The target is a bacterial GIY-YIG nuclease family protein, possibly a single domain of it.

Target sequence: MGKISDAAFKGASGEKYGFQTFTLDSKFENVGAVYVYTKRTEVDGSGVQKFLFIGQTRRLEDAMFKHEKWNCLELNGVNCVCIHLDEDEPSRMKKEEDLLNANKTPCNQ

Starting nanobody, numbered sequentially along the chain: QVQLVESGGGLVQAGGSLRLSCAASGSIGSINIMGWYRQAPGKQRELVAAIQLFGLIRYADSVKGRFTLSRDNAKNTVYLQMNSLKPEDTAVYYCNVDADDNYWGQGTQVTVSS

Folding the sequences together gives this model.
């Protein structure tokens, strides 16, 4: 379990959203969040994150424990999940859409 | 063909410990979740503990702090260390593997006497 870093991800609107990056075995409460599964690699001391799946949920712990896209995520080398806490469902849905419109994510198909 | 073999059940006094093991063998696809459920007579089968593909573990509230789930990836085996056992833990314990399908073991009886 553990936080690795902070990151800012930019949506198609130009809005930047603050995320925290965690290991895949990190435990969370069942709270509302926008989440991004990534493959994180270190390049010259900096973390570079390839986005694999973008989603939102009102029950974060449940979403992290079992996910329909794990086979796709595993094949694409997932090693991290990035979390942006947000308890407001309309807000989460707008942020998810904004981020999806800015990124090609192989496992959102 | 998938086979699940449970072992380690038995009779123990309250406050005692048992260690269950479940070894999975056969043509299993990617294993997403392995764990333990239990069922007492006349009750619904309930989750006890499960570990998912990336190592996150979920426990039933009634066993948190007393039971520890672990996995040996080389053997496709999960272990459930059950400490501070209570009569309420008495049940048949079933191994469960969520992979290309849901697989269940035949069950092992755990009986905790007062």
């Amino acid at each position: 379990m553990g936080k690795i870093s902070d990151a800012a991800f930019k949506g198609a609107s130009g809005e930047k959203y603050g995320f925290q990056t965690f290991t895949l075995d990190s435990k969370f409460e069942n709270v509302g969040a926008v989440y991004v599964y990534t493959k994180r690699t270190e390049v010259d001391g900096s973390g570079v994150q390839k986005f694999l799946f973008i989603g939102q949920t009102r029950r974060l712990e449940d979403a992290m424990f079992k996910h329909e896209k794990w086979n796709c995520l595993e094949l694409n080398g997932v090693n991290c999940v990035c979390i942006h806490l947000d308890e407001d469902e309309p807000s989460r849905m707008k942020k998810e859409e904004d981020l999806l419109n800015a990124n090609k994510t192989p496992c959102n198909q | 063909q998938v086979q699940l073999v449970e072992s380690g059940g038995g009779l123990v006094q309250a406050g005692g410990s048992l260690r269950l093991s479940c070894a999975a063998s056969g043509s299993i696809g990617s294993i997403n979740i392995m764990g333990w459920y239990r069922q007492a007579p006349g009750k619904q089968r309930e989750l006890v503990a499960a570990i998912q593909l990336f190592g996150l573990i979920r426990y039933a509230d009634s066993v948190k702090g007393r039971f520890t789930l672990s996995r040996d990836n080389a053997k496709n085996t999960v272990y459930l260390q059950m400490n501070s056992l209570k009569p309420e833990d008495t049940a048949v314990y079933y191994c469960n593997v969520d992979a290309d399908d849901n697989y269940w073991g035949q069950g092992t009886q755990v009986t905790v006497s007062s």

Every structure and effect described here is a computed prediction, and none has been confirmed by experiment.

## Positions 32 and 52

We change the binder's Asn32 to Gln in CDR1 and Gln52 to Asn in CDR2, and the modelled interface improves. The longer Gln32 stays against the target's Trp70 and adds a hydrogen bond to Asn71. The shorter Asn52 keeps its hydrogen bond to the backbone of the target's Met64 and gains one to the backbone of Phe65. Each amide may now be better placed, though we cannot divide the credit. This variant becomes the parent, the design on which further substitutions are made.

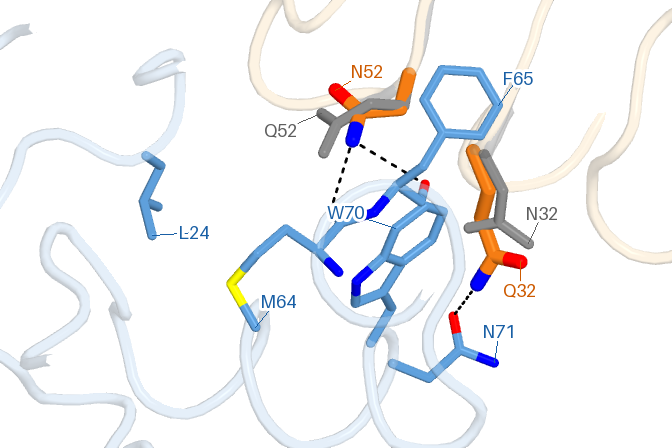
Asn32 to Gln and Gln52 to Asn, with old side chains in gray, new ones in orange, and the target's Met64, Phe65, Trp70 and Asn71 in blue. Only one of the repeated predictions is pictured each time, with dashes for its possible hydrogen bonds; the description keeps to bonds found in a majority of the models.

## Positions 33 and 53

Next come Ile33 to Met and Leu53 to Tyr, which together rank worse. The binder's Ile33 touches the target's Phe65, Lys66 and Trp70, whereas Met reaches only Phe65. Tyr53 adds a hydrogen bond to the target's Glu74, but the binder's Asn52 loses its bond to Met64. The new polar contacts apparently do not make up for what is lost, and we keep the parent.

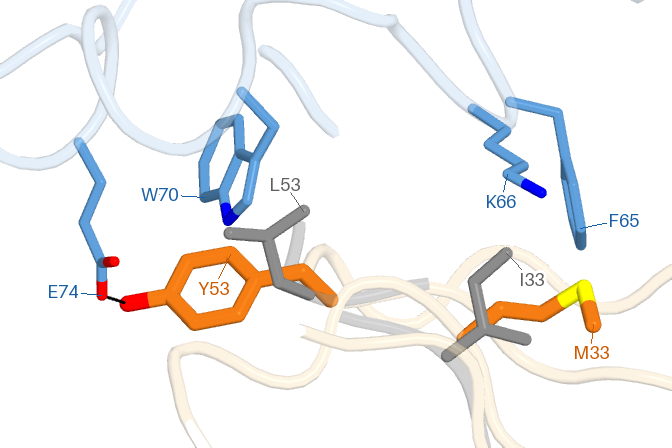
Ile33 to Met and Leu53 to Tyr, beside the target's Phe65, Lys66, Trp70 and Glu74.

## Position 56

Leu56 to Ser, in CDR2, is predicted to be harmful. Leucine lies against the target's Lys27, Met64 and Phe65, and serine retains only Phe65. A small polar side chain probably leaves too much of this nonpolar patch uncovered, so Leu56 stays.

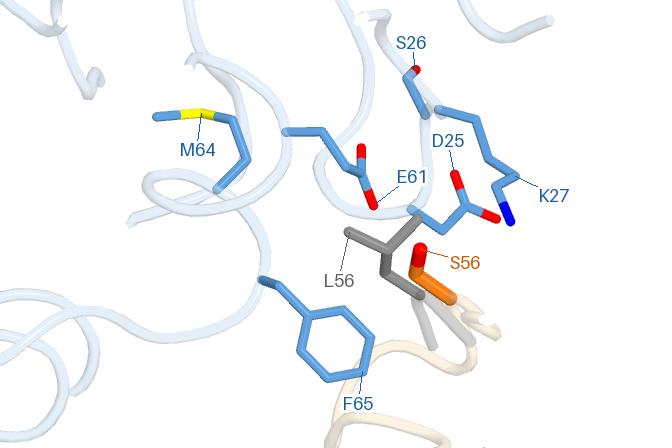
Leu56 to Ser, with the target's Lys27, Met64 and Phe65.

## Position 53

With Leu53 to Gln, the ranking is essentially unchanged. Either side chain rests against the target's Trp70, which suggests that this contact does not require a purely hydrophobic partner. Some neighbouring contacts rearrange to no net advantage, and the parent stands.

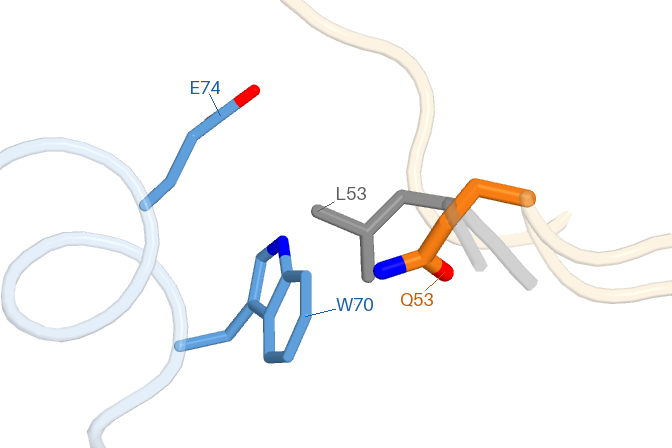
Leu53 to Gln, near the target's Trp70 and Glu74.

## Position 58

Now we reverse a charge in CDR2, Arg58 to Glu, and predicted affinity is lower. Arginine forms salt bridges with the target's Glu61 and Asp62 while lying along Phe65. Glutamate keeps the Phe65 contact but brings a negative charge up to those acids. Attraction has probably turned into repulsion, and we retain Arg58.

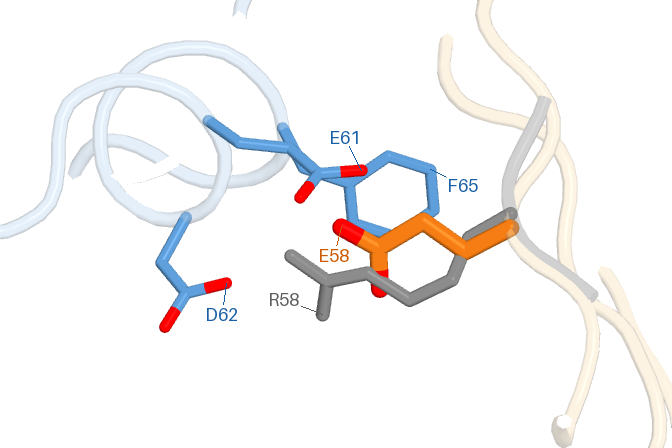
Arg58 to Glu, facing the target's Glu61, Asp62 and Phe65.

## Positions 56 and 58

Leu56 to Tyr with Arg58 to Leu gives a predicted loss. Tyr56 trades contact with the target's Met64 for a hydrogen bond to Glu61. Leu58 touches the target's Glu61 and Phe65 but cannot form salt bridges. The missing charge is a plausible cause, although the tyrosine may contribute, and neither is kept.

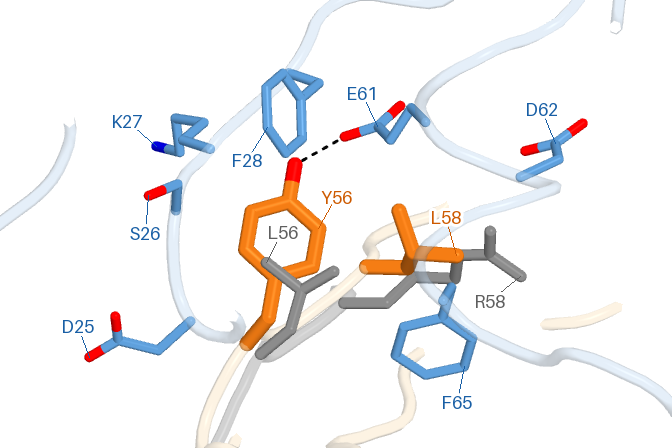
Leu56 to Tyr and Arg58 to Leu, around the target's Lys27, Glu61, Asp62 and Phe65.

## Position 55

Gly55 to Lys, also in CDR2, is predicted to be harmless. The glycine only grazes the target's Asp25, and lysine finds no lasting partner. A positive charge near an acid seems to add little unless the two actually pair. We stay with the parent.

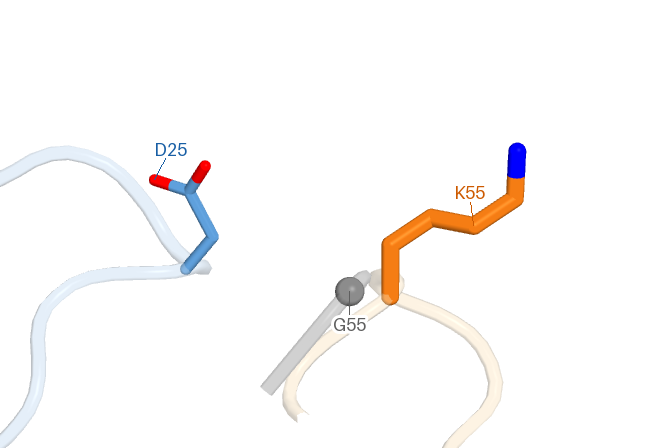
Gly55 to Lys, near the target's Asp25.

## Positions 53 and 56

Shortening both Leu53 to Val and Leu56 to Val leaves the ranking about level. Val53 still meets the target's Trp70, while Val56 gives up Lys27 and Met64, keeps Phe65 and picks up Asp25. Unlike serine, valine preserves a nonpolar surface at 56, which may be why it is tolerated here. Both leucines remain in the parent.

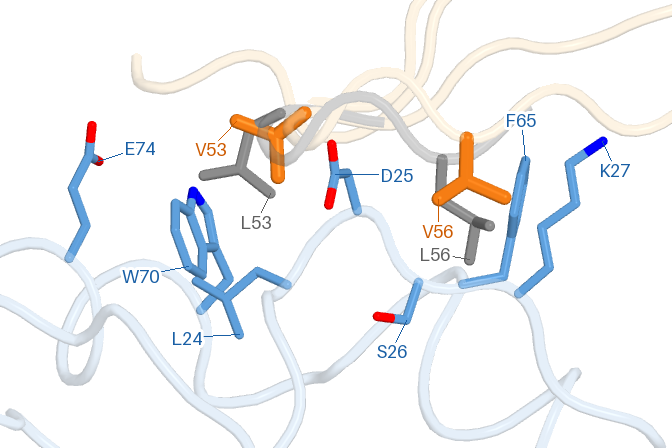
Leu53 to Val and Leu56 to Val, with the target's Asp25, Lys27, Phe65 and Trp70.

## Positions 54 and 56

When we make Phe54 to Asn and Leu56 to Asp in CDR2, the modelled interface deteriorates. Phe54 sits among the target's Leu24, Trp70 and Val78. Asn54 instead hydrogen bonds to the backbone of Leu24 and touches Asp25, while the binder's Asp56 forms a salt bridge with the target's Lys27. The binder also shifts its position. These polar contacts appear to be a poor exchange for buried hydrophobic surface, and the variant is dropped.

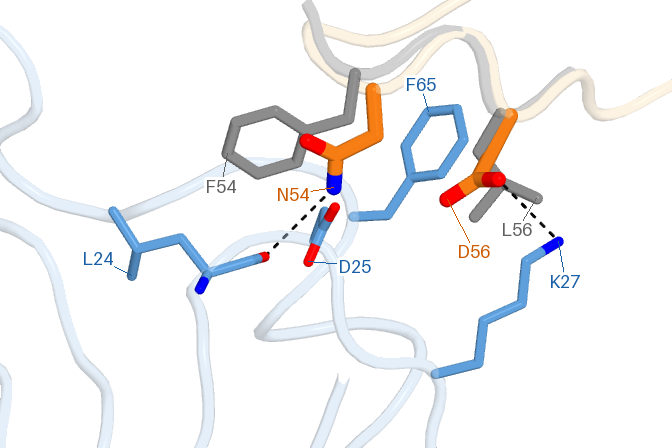
Phe54 to Asn and Leu56 to Asp, with the parent laid onto the new pose beside the target's Leu24, Asp25, Lys27 and Phe65.

## Positions 54 and 58

Phe54 to Ala together with Arg58 to Tyr ranks far worse. The prediction no longer places the binder reliably, so we cannot describe new contacts. We can say what is removed: the ring that meets the target's Leu24, Trp70 and Val78, and the charge that pairs with Glu61 and Asp62. Losing both may leave too little to anchor the loop. The parent stands.

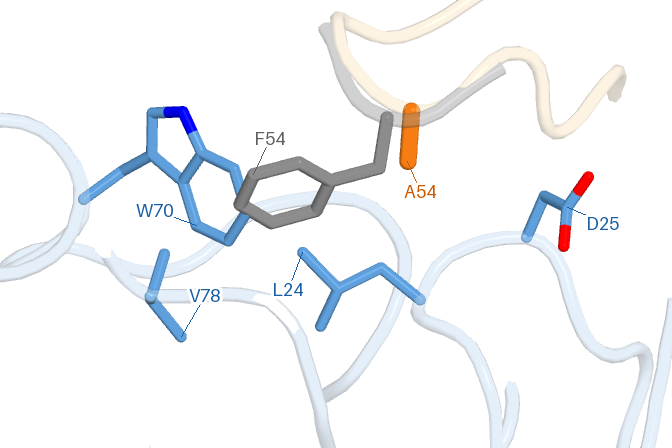
The site of Phe54 to Ala, with the target's Leu24, Trp70 and Val78.

## Position 58 again

Arg58 to Tyr on its own is a predicted loss. Tyrosine keeps contact with the target's Phe65, but the salt bridges to Glu61 and Asp62 disappear, so the charge seems to be what matters. The loss is smaller than in the previous variant, which suggests that removing the binder's Phe54 added to the damage there. Arg58 stays.

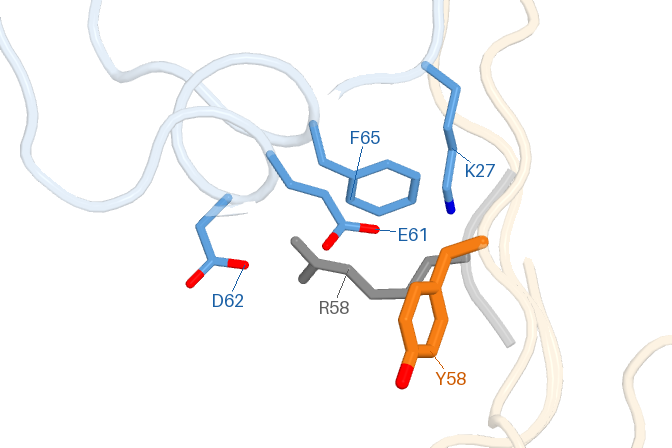
Arg58 to Tyr, opposite the target's Glu61, Asp62 and Phe65.

## Positions 57 and 58

Pairing Ile57 to Leu with Arg58 to Tyr also ranks worse than the parent. Either residue at 57 only brushes the target's Lys27 and Phe65, and Tyr58 again lacks the salt bridges. That absence is probably enough to explain the result, and we carry neither forward.

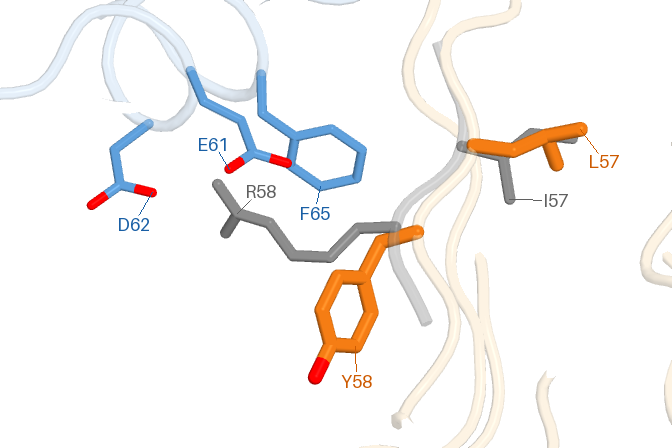
Ile57 to Leu and Arg58 to Tyr, with the target's Glu61, Asp62 and Phe65.

## Position 30

Back in CDR1, Ser30 to Thr makes no appreciable difference to predicted affinity. Serine hydrogen bonds to the target's Glu74, whereas threonine makes only a glancing contact. That bond evidently contributes little, perhaps because water can replace it. The parent is unchanged.

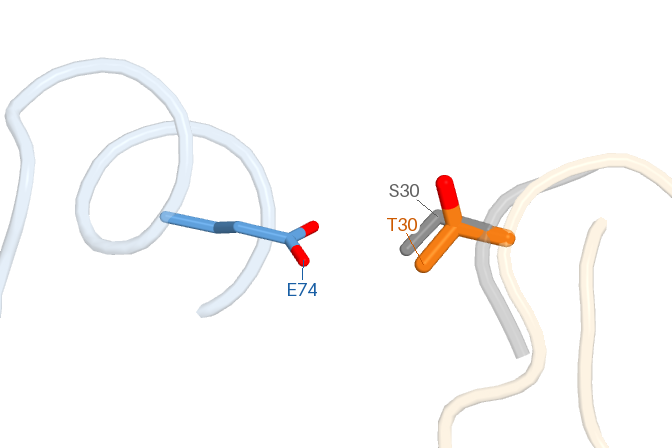
Ser30 to Thr, near the target's Glu74.

## Positions 33 and 58

Ile33 to Trp with Arg58 to Ile produces a large predicted loss, and no dependable binding pose emerges. Tryptophan may be too bulky for the space that isoleucine occupies against the target's Phe65, Lys66 and Trp70. Ile58 also cannot pair with the target's acids. We cannot separate these effects, and both substitutions are discarded.

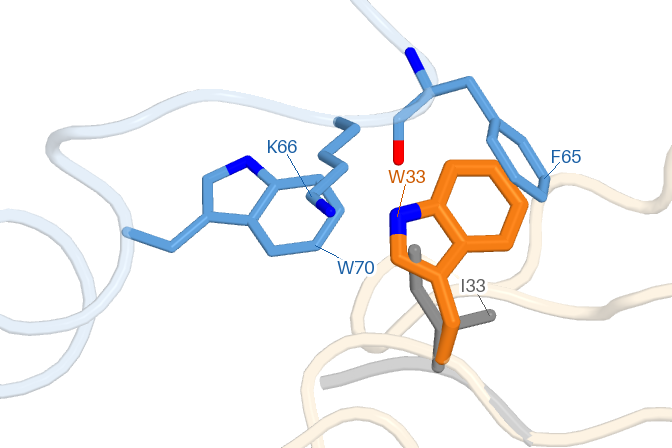
Ile33 to Trp, with the variant laid onto the parent's pose beside the target's Phe65, Lys66 and Trp70.

## Positions 33 and 50

We try Ile33 to Arg with Ala50 to Gly in CDR2, and the variant ranks far worse. Its placement is too uncertain to read contacts from. In the parent, both residues touch the target's Phe65. Arginine could bring an unwelcome positive charge near the target's Lys66, while glycine removes a methyl group and may loosen the backbone. We keep the parent.

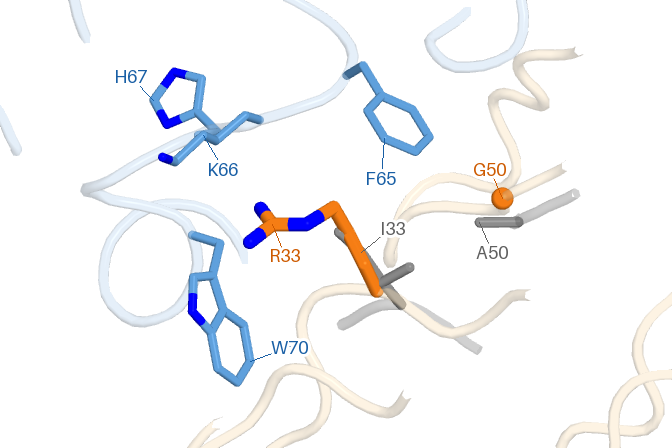
Ile33 to Arg and Ala50 to Gly, with the target's Phe65, Lys66 and Trp70.

## Positions 33 and 98

Ile33 to Met, this time with Asp98 to Asn in CDR3, is predicted to be harmful. Met33 meets the target's Phe65 and Lys66 but misses Trp70. Neutral Asn98 scarcely reaches Lys66, where aspartate forms a salt bridge. Either loss could account for the outcome, so Ile33 and Asp98 both stay.

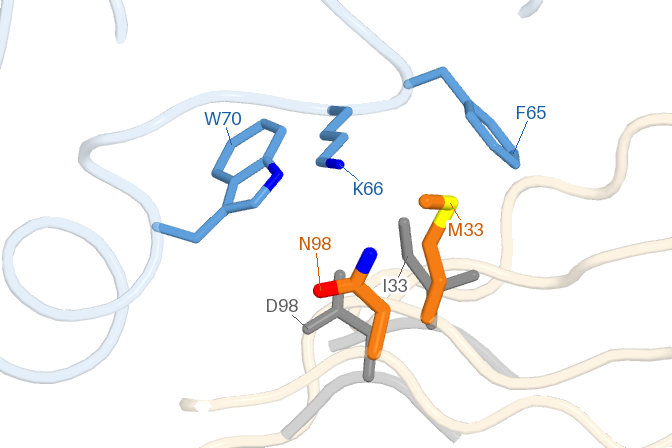
Ile33 to Met and Asp98 to Asn, around the target's Phe65, Lys66 and Trp70.

## Positions 54 and 56 again

Phe54 to Trp with Leu56 to Tyr gives a predicted gain. Trp54 presents a larger ring to the same target residues, Leu24, Trp70 and Val78. Tyr56 leaves the target's Met64, spreads across Asp25, Ser26, Lys27 and Phe65, and hydrogen bonds to Glu61. Either could be responsible, and this variant becomes the new parent.

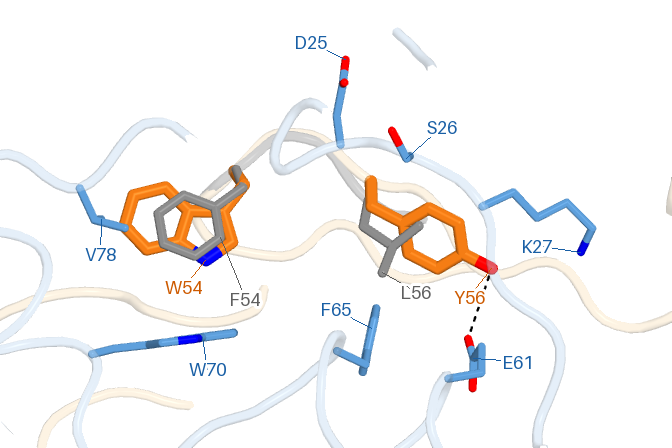
Phe54 to Trp and Leu56 to Tyr, with the target's Lys27, Glu61, Phe65, Trp70 and Val78.

## Position 56 again

We reverse one of those substitutions, Tyr56 to Leu, and the modelled interface improves. Leucine gives up the hydrogen bond to the target's Glu61 and the contact with Ser26, but regains Met64. A compact nonpolar side chain seems to suit this patch better than a more far-reaching aromatic one.

We keep this variant, which also isolates Phe54 to Trp as helpful, since nothing else distinguishes it from the earlier parent with Phe54. The binder's Trp54 now leaves the target's Trp70, lies among Leu24, Tyr37, Leu73 and Val78, and hydrogen bonds to Glu74. It probably fills this hydrophobic pocket more fully than phenylalanine.

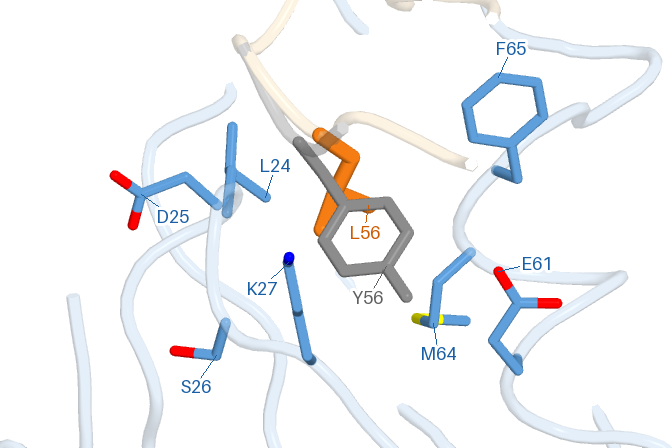
Tyr56 to Leu, with the target's Asp25, Lys27, Glu61, Met64 and Phe65.

## The resulting design

The best design carries Asn32 to Gln, Gln52 to Asn and Phe54 to Trp. It ranks far better than the starting nanobody, and its interface is confidently predicted.

Final sequence: QVQLVESGGGLVQAGGSLRLSCAASGSIGSIQIMGWYRQAPGKQRELVAAINLWGLIRYADSVKGRFTLSRDNAKNTVYLQMNSLKPEDTAVYYCNVDADDNYWGQGTQVTVSS

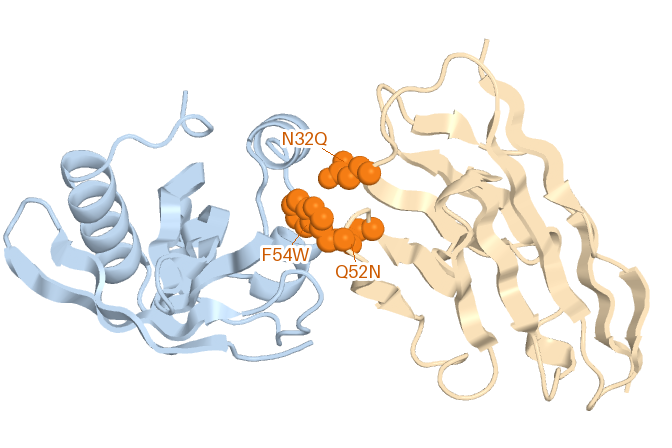
The whole final complex, with the target in pale blue, the binder in pale orange and the side chains that differ from the start as orange spheres.

## What this target wants

The predictions favor a binder that surrounds the target's Phe65 and Trp70, mostly through CDR2. They favor a large aromatic at binder position 54, with tryptophan the best of those tried, and a medium aliphatic residue such as leucine at 56. Ile33 and Ala50 sit against the target's Phe65, and every variant replacing them ranks worse, though always with another substitution present. Gln32 and Asn52 are favored as a pair, offering amides that can hydrogen bond to the target's backbone.

Around this core, the predictions favor matched charges: the binder's Arg58 against the target's Glu61 and Asp62 and, less certainly, its Asp98 against Lys66. Binder positions 30, 53 and 55 tolerate some change. What they disfavor is losing the positive charge at 58, putting small or polar residues in place of the hydrophobic ones at 54 and 56, and probably crowding position 33. An extra hydrogen bond or salt bridge is not expected to help when it comes at the cost of that nonpolar fit.